A minibinder against a HicA family toxin

The binder in this study covered a mixed surface on a type II toxin-antitoxin system HicA family toxin from Dehalococcoidia. That surface was made of strands, neighbouring loops and a helix, with several positively charged side chains among polar, aromatic and proline residues. All structures and binding outcomes here were predicted from models of the complex, and none was measured.

Target sequence: MTDERLIRKFLNDKTHITIDDCDRILASCGYYLKKSSGSHRGYHHKGFQPITIVQSKKTKYVKIPYVNRIIKNLRLEE

Starting binder, 76 residues: SAIERFVTESFNKLYKQGLDLFDPERKVAKQFGKFKKENGLVSEDDDDEIDNKNAEAFVEALDLVTAKYMAKEAAQ

This is the structural model for those sequences.
């Protein structure tokens, strides 16, 4: 139930997705942050495709292509 | 495309070293920054539209190659 607002944010407000939003939605789907190095965060879930996102130095928001990758890999559009 | 070739070749090389999918996927993403600079794909004026277009091509290629190897591992 709490994830419904976050899912809608990913689908409808892609320019305002933060690193915390990514941590939260990935964790709700069984991913955990396995490694963080510089601007790169690597998430892992056994049996599933790994996901890396890049943290921008200019803004707290994640770039749209990475947001779309999360949407696709987590099947947020059903 | 140059981005697609870079991703595929870099991923294949790293995967052949016996690493699981996590390391090639993450390391190729780190190497992409250098690739962009070396090939003149960076925007000087903070034009996020150009950088997003390059990131879109990169993510699409990365998704495809990672999914390919994921399917190969699941079939074994």

The binder's helix 2 lay across the target's strands, around K35, H40 and T52. Its helix 4 ran from the target's P65 and R69 to the loop holding Q49. Each round mutated the baseline, meaning the best design so far, and mutations were carried forward only when the variant became the new baseline.

1. The opening round changed R to M at position 26 and E to K at position 56. Binder R26 had lain against the target's K35, and E56 against its P65. The variant's predicted engagement with the target intensified, and it became the baseline. M26 and K56 kept those same partners. Methionine plausibly helped by preserving the contact with K35 while removing a repulsion between positive charges, although the two mutations were not tested separately.

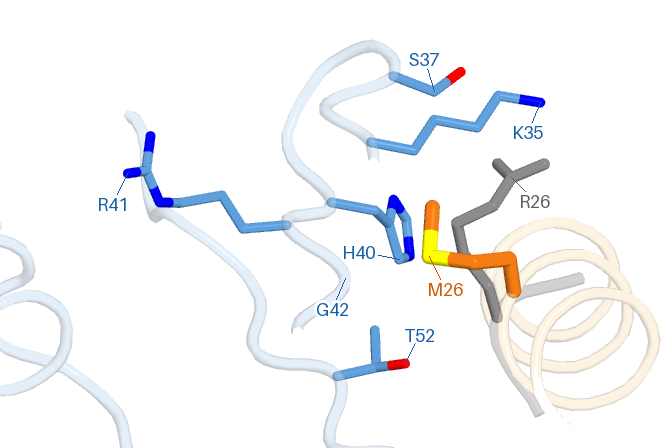
R to M at position 26, with the old side chain in gray, the new one in orange, and target residues including K35, H40 and G42 in blue. The close-ups each come from a single predicted structure, whose polar contacts are dashed; the discussion ignores those that don't recur across predictions.

2. Next came A to M at position 55 and V to M at position 59. A55 had only grazed the target's K63, P65 and Y66, while V59 sat against its P65, Y66 and R69. The predicted binding outlook was strongly negative, and the baseline stood. Both methionines touched P65 and Y66, but binder E25 and A29 lost hydrogen bonds to the backbone of target T52 and H40. Extra bulk on helix 4 may have shifted helix 2 out of place.

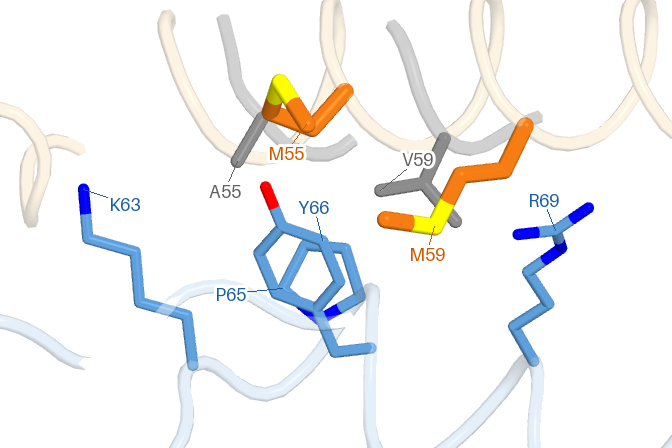
A to M at position 55 and V to M at position 59, beside target K63, P65, Y66 and R69.

3. This round changed L to Q at position 62, where the leucine had just brushed the target's R69. Per the model, the mutation probably left affinity about the same, and it was not kept. Q62 formed a hydrogen bond to R69. That arginine already had acidic partners on the binder, so another polar contact may have added little.

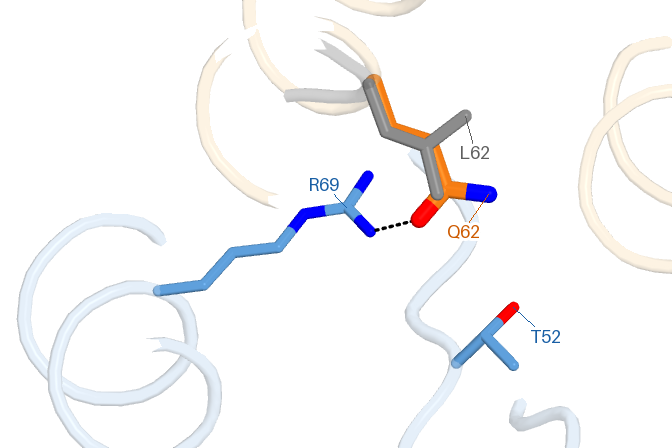
L to Q at position 62, near target T52 and R69.

4. The mutations were F to M at position 58 and A to L at position 67. Binder F58 had lightly touched the target's Y66, and A67 its Q49. Once both were made, the modelled interaction was undermined, and the pair was dropped. M58 reached target V54 and Y66, but L67 found no lasting partner, and binder D63 lost its hydrogen bonds to Q49. Disturbing that polar contact may have cost more than the new packing supplied.

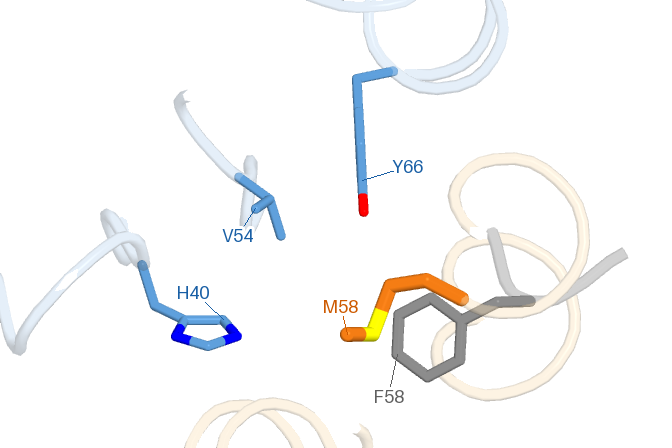
F to M at position 58, near target H40, V54 and Y66.

5. Here E went to F at position 25. The glutamate had touched the target's P50, hydrogen-bonded to the side chain and backbone of T52, and formed a salt bridge with R69. Predicted engagement remained about steady, so E25 stayed. F25 gave up the polar bonds and lay against target P50, I51 and T52. Nonpolar contact from the ring apparently made up for their loss.

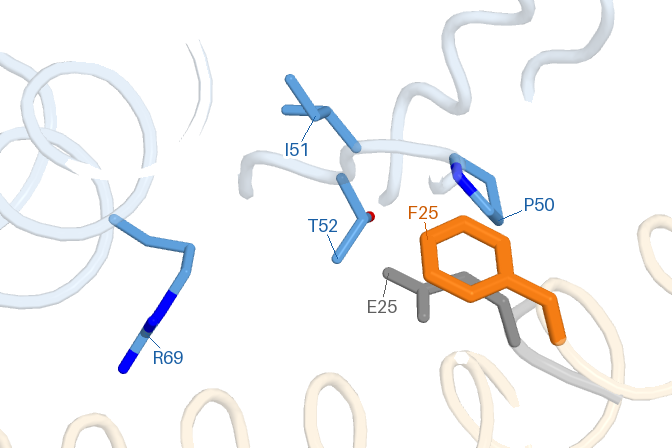
E to F at position 25, beside target P50, I51, T52 and R69.

6. This round paired M to W at position 26 with V to F at position 59. M26 had rested on the target's K35, and V59 on its P65, Y66 and R69. The computed outlook for binding was sharply negative, and neither mutation was kept. W26 made no consistent contact with the target. F59 retained the valine's partners, but binder K30 lost its hydrogen bond to target S37 and K56 left P65. Either large ring could have displaced the binder.

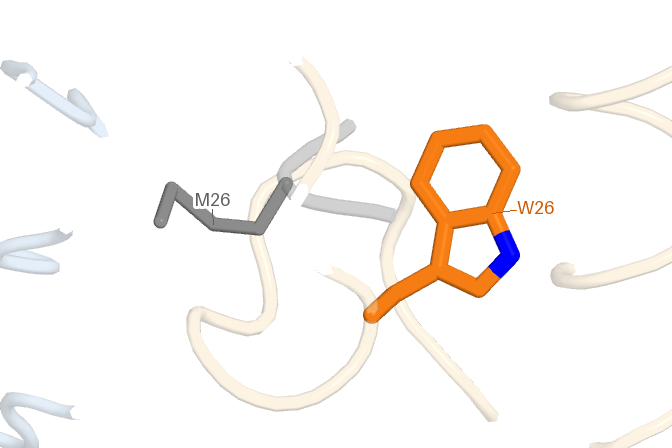
M to W at position 26, with the old binder superimposed on the new pose and no target residue near enough to draw.

7. The next pair was D to P at position 63 and A to E at position 67. Binder D63 had hydrogen-bonded to the target's Q49 and N73 and formed salt bridges with its R69 and K72, while A67 skimmed Q49. Per the model, affinity probably fell a long way, and the baseline was unchanged. The variant could not be placed reliably, so its contacts were unknown. Proline removes the negative charge and tends to break helices, which made it a likely culprit, though E67 may have contributed.

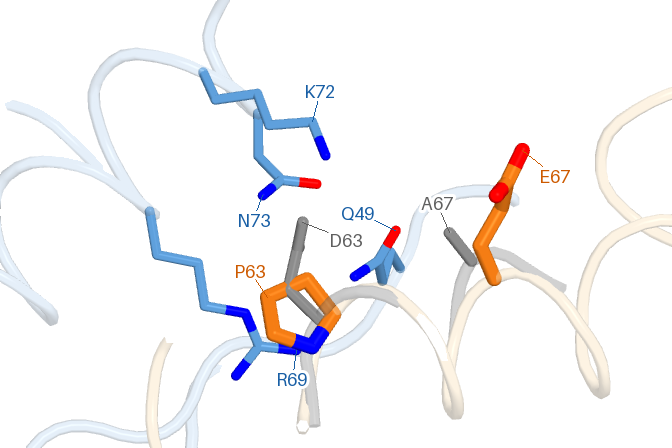
D to P at position 63 and A to E at position 67, with the variant superimposed on the earlier design's pose near target Q49, R69, K72 and N73.

8. This round changed K to M at position 30, where the lysine had hydrogen-bonded to the target's S37. With the mutation made, the predicted interaction was strengthened, and the variant became the baseline. M30 settled against target S37 and H40. Binder A29 also gained contact with target T52, and binder D51 a salt bridge with target K63. A flexible, uncharged side chain seemed to suit this lysine-rich surface better than another positive charge did.

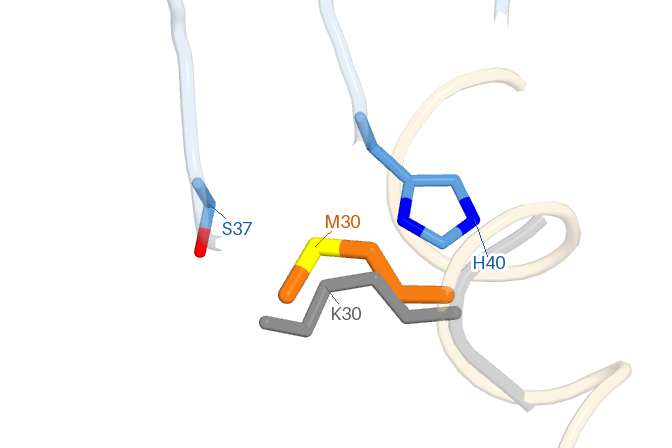
K to M at position 30, beside target S37 and H40.

9. The mutations were P to V at position 24 and K to R at position 37, both in helix 2. Neither original residue had kept any regular contact with the target. Predicted engagement intensified greatly, and both mutations entered the baseline. V24 and R37 also stayed clear of the target. However, binder loop residue I50 now touched target T15 and I64 and made a backbone-to-backbone hydrogen bond with I64. Removing a proline may have steadied the helix, but the effect appeared indirect and could not be assigned to either mutation.

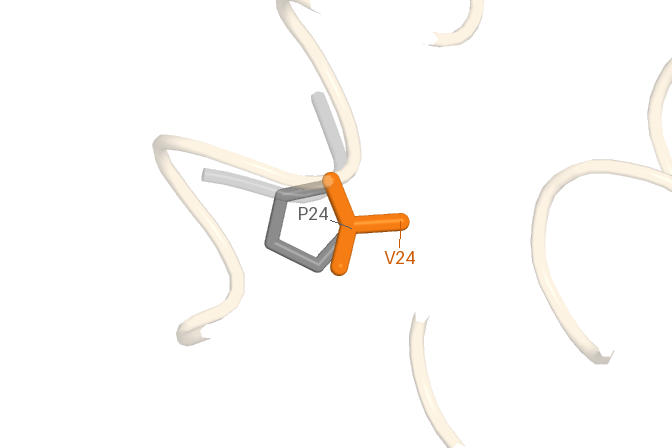
P to V at position 24, with no target residue near enough to draw.

10. Next were F to M at position 22 and A to I at position 29. F22 had covered the target's K34, K35, G42, Y43, H44 and P50, while A29 touched its T52 and made a backbone hydrogen bond to H40. The predicted binding outlook was negative, and the pair was discarded. M22 lost K35. I29 touched H40, T52 and V54 but lacked the backbone bond. Losing the flat ring or crowding the alanine's site could each have explained the decline.

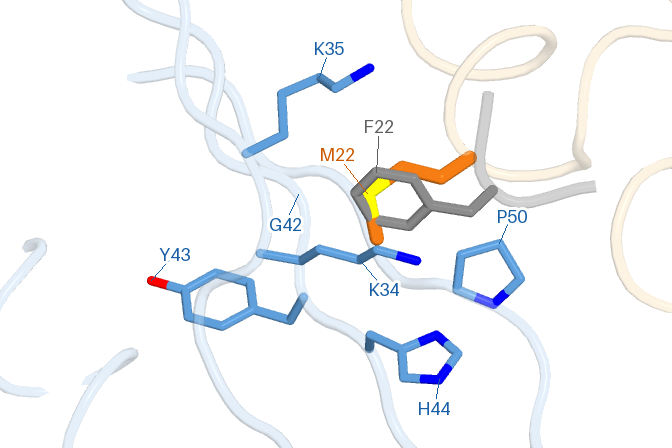
F to M at position 22, among target K34, K35, G42, Y43, H44 and P50.

11. This round changed T to S at position 66, where the threonine had lain against the target's Q49 and P50. Per the model, affinity was probably little altered, and T66 stayed. S66 kept Q49 and lost P50, while the binder's D51 and N52 gained polar bonds to target K63. The threonine's methyl group therefore seemed dispensable.

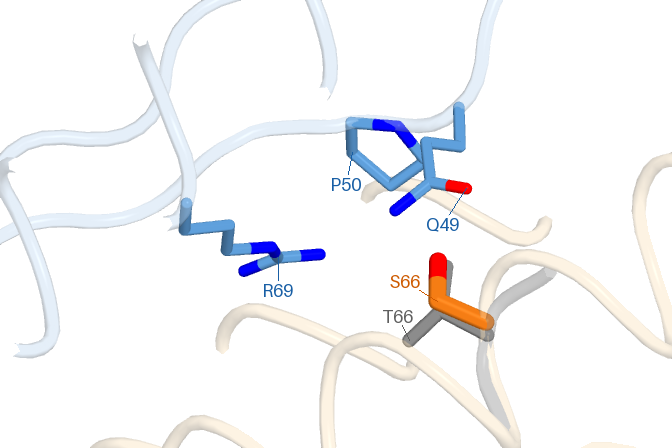
T to S at position 66, near target Q49, P50 and R69.

12. The mutations were E to K at position 44 and A to S at position 67. Binder E44 had faintly touched the target's K58, and A67 now had a backbone hydrogen bond to its Q49. Once they were made, the modelled interaction was roughly preserved, and the baseline stood. K44 had no regular partner, but binder D46 formed a salt bridge with K58, perhaps compensating. S67 kept the backbone bond. Binder I50 lost its hold on target I64 without an evident penalty, so that contact alone did not account for the outcomes.

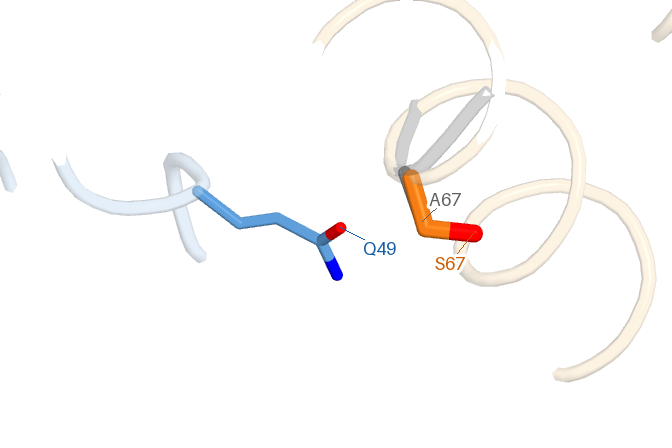
A to S at position 67, beside target Q49.

13. This round combined M to G at position 26 with D to M at position 63. M26 had rested on the target's K35 and H40, and D63 had bonded to its Q49, R69, K72 and N73. Predicted engagement faded steeply, and both mutations were dropped. G26 left K35 and only grazed H40 and T52. M63 lay along R69 and K72 but could form no salt bridges. Lost packing, lost charge and glycine's poor fit in helices were all plausible causes.

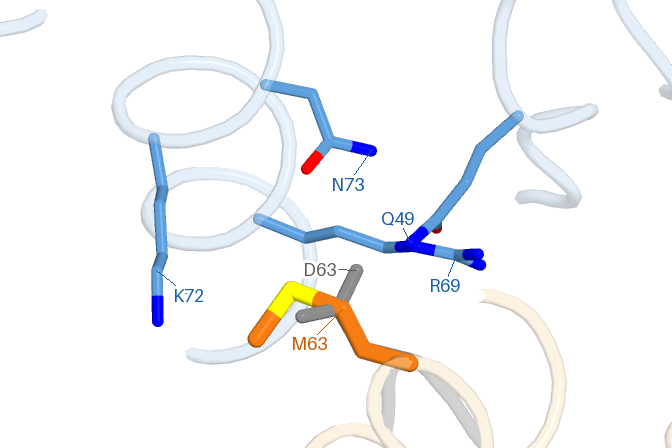
D to M at position 63, near target Q49, R69, K72 and N73.

14. Then came M to F at position 30 and D to H at position 63. M30 had touched the target's S37 and H40, while D63 held its Q49, R69, K72 and N73. The computed binding outlook was negative, and the baseline remained. F30 made only slight contact with H40. H63 kept hydrogen bonds to Q49 and N73 but lost the salt bridges. Hydrogen bonding may have been a poor substitute for charge, though the weaker packing at position 30 could also have mattered.

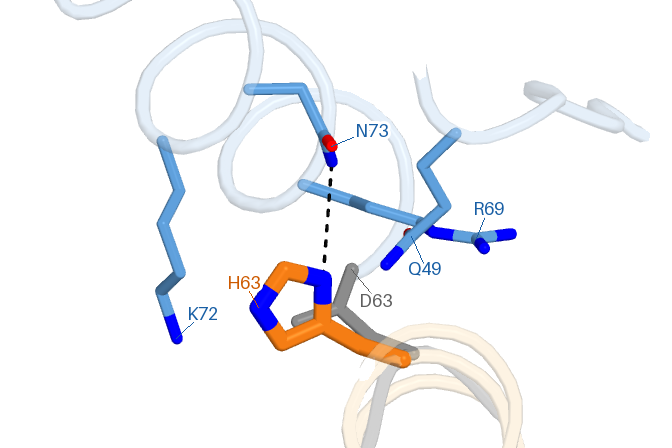
D to H at position 63, near target Q49, R69, K72 and N73.

15. This round changed D to E at position 63, again replacing the partner of the target's Q49, R69, K72 and N73. Per the model, the mutation probably lowered affinity, and it was not kept. E63 retained its bonds to Q49, N73 and R69 but lost the salt bridge with K72, and binder I50 came away from target I64. Since the charge was unchanged, the site appeared to favor aspartate's shorter reach as well.

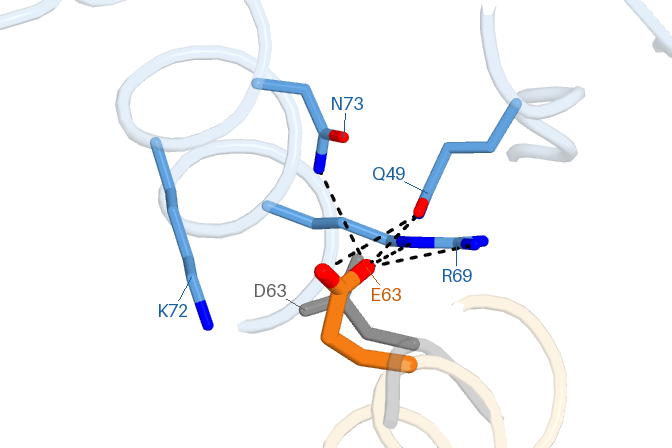
D to E at position 63, near target Q49, R69, K72 and N73.

16. Here V went to F at position 59, where the valine had nestled against the target's P65, Y66 and R69. With this mutation made, the predicted interaction was severely undermined, and V59 stayed. F59 touched the same residues, but binder E25 lost its hydrogen bonds and packing with target T52. The ring probably acted as a wedge. Rounds 2 and 6 had also enlarged position 59 and loosened E25 from T52, and this round suggested that bulk here was enough to do so.

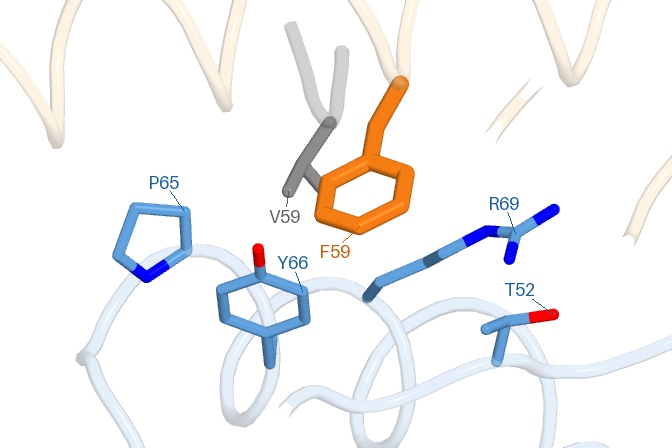
V to F at position 59, near target T52, P65, Y66 and R69.

17. The mutations were F to W at position 22 and M to N at position 30. F22 had spanned the target's K34, K35, G42, Y43, H44 and P50, and M30 had covered its S37 and H40. Predicted engagement faded markedly, and the pair was set aside. W22 lost G42 and Y43, while N30 hydrogen-bonded to H40 but lost S37. The larger ring may have seated poorly and the shorter amide covered too little, but their effects were not separated.

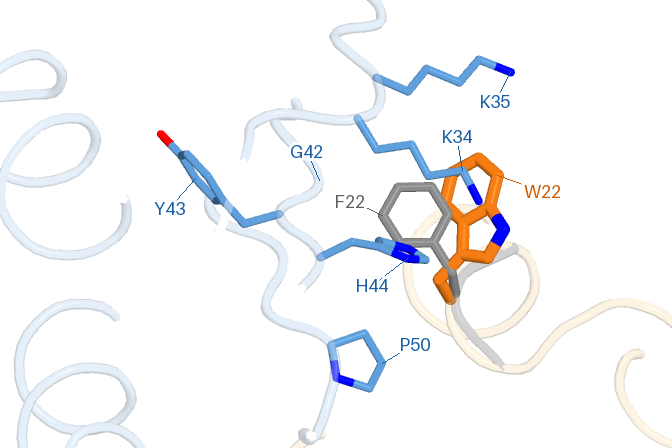
F to W at position 22, among target K34, K35, G42, Y43, H44 and P50.

18. This round changed E to K at position 25, where the glutamate had touched the target's P50 and bonded to its T52 and R69. The predicted binding outlook was strongly negative, and the baseline stood. The model gave no dependable placement for the variant. Since neutral phenylalanine had been tolerated in round 5, repulsion between the lysine and R69 was a likelier cause than the lost salt bridge alone.

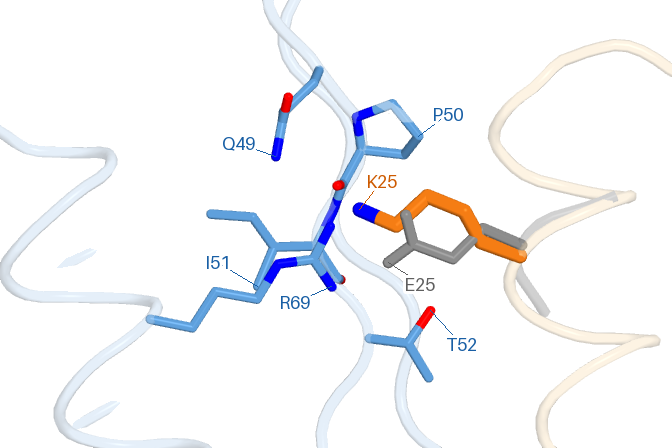
E to K at position 25, with the variant superimposed on the earlier design's pose near target P50, T52 and R69.

The best design was the baseline set in round 9. It carried P to V at position 24, R to M at position 26, K to M at position 30, K to R at position 37 and E to K at position 56. It was predicted to bind far better than the starting design, with a confidently modelled interface.

Final sequence: SAIERFVTESFNKLYKQGLDLFDVEMKVAMQFGKFKRENGLVSEDDDDEIDNKNAKAFVEALDLVTAKYMAKEAAQ

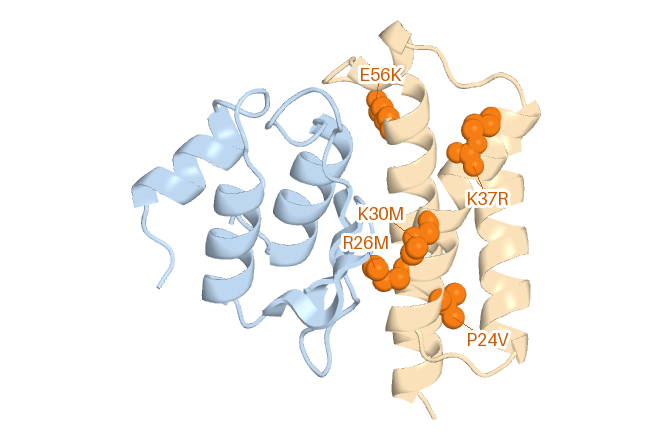
The whole final complex, with the target in pale blue, the binder in pale orange and the side chains that differ from the start as orange spheres.

On helix 2, the predictions favored uncharged packing against the target's strands: phenylalanine at position 22 over G42 and H44, alanine at 29 beside T52, and methionine at 26 and 30 along K35, S37 and H40. Of these, only position 30 was tested alone. Position 25, facing target T52 and R69, accepted glutamate or phenylalanine. Valine at 24 and arginine at 37 were favored as a pair without touching the target.

On helix 4, the predictions favored a compact valine at position 59 against target P65, Y66 and R69, and a short acid, aspartate, at 63 among target Q49, R69, K72 and N73. Positions 62, 66 and 67 tolerated modest polar substitutions. The clearest things to avoid, by these predictions, were positive charge at position 25, bulk at 59 and replacement of the aspartate at 63, even by glutamate.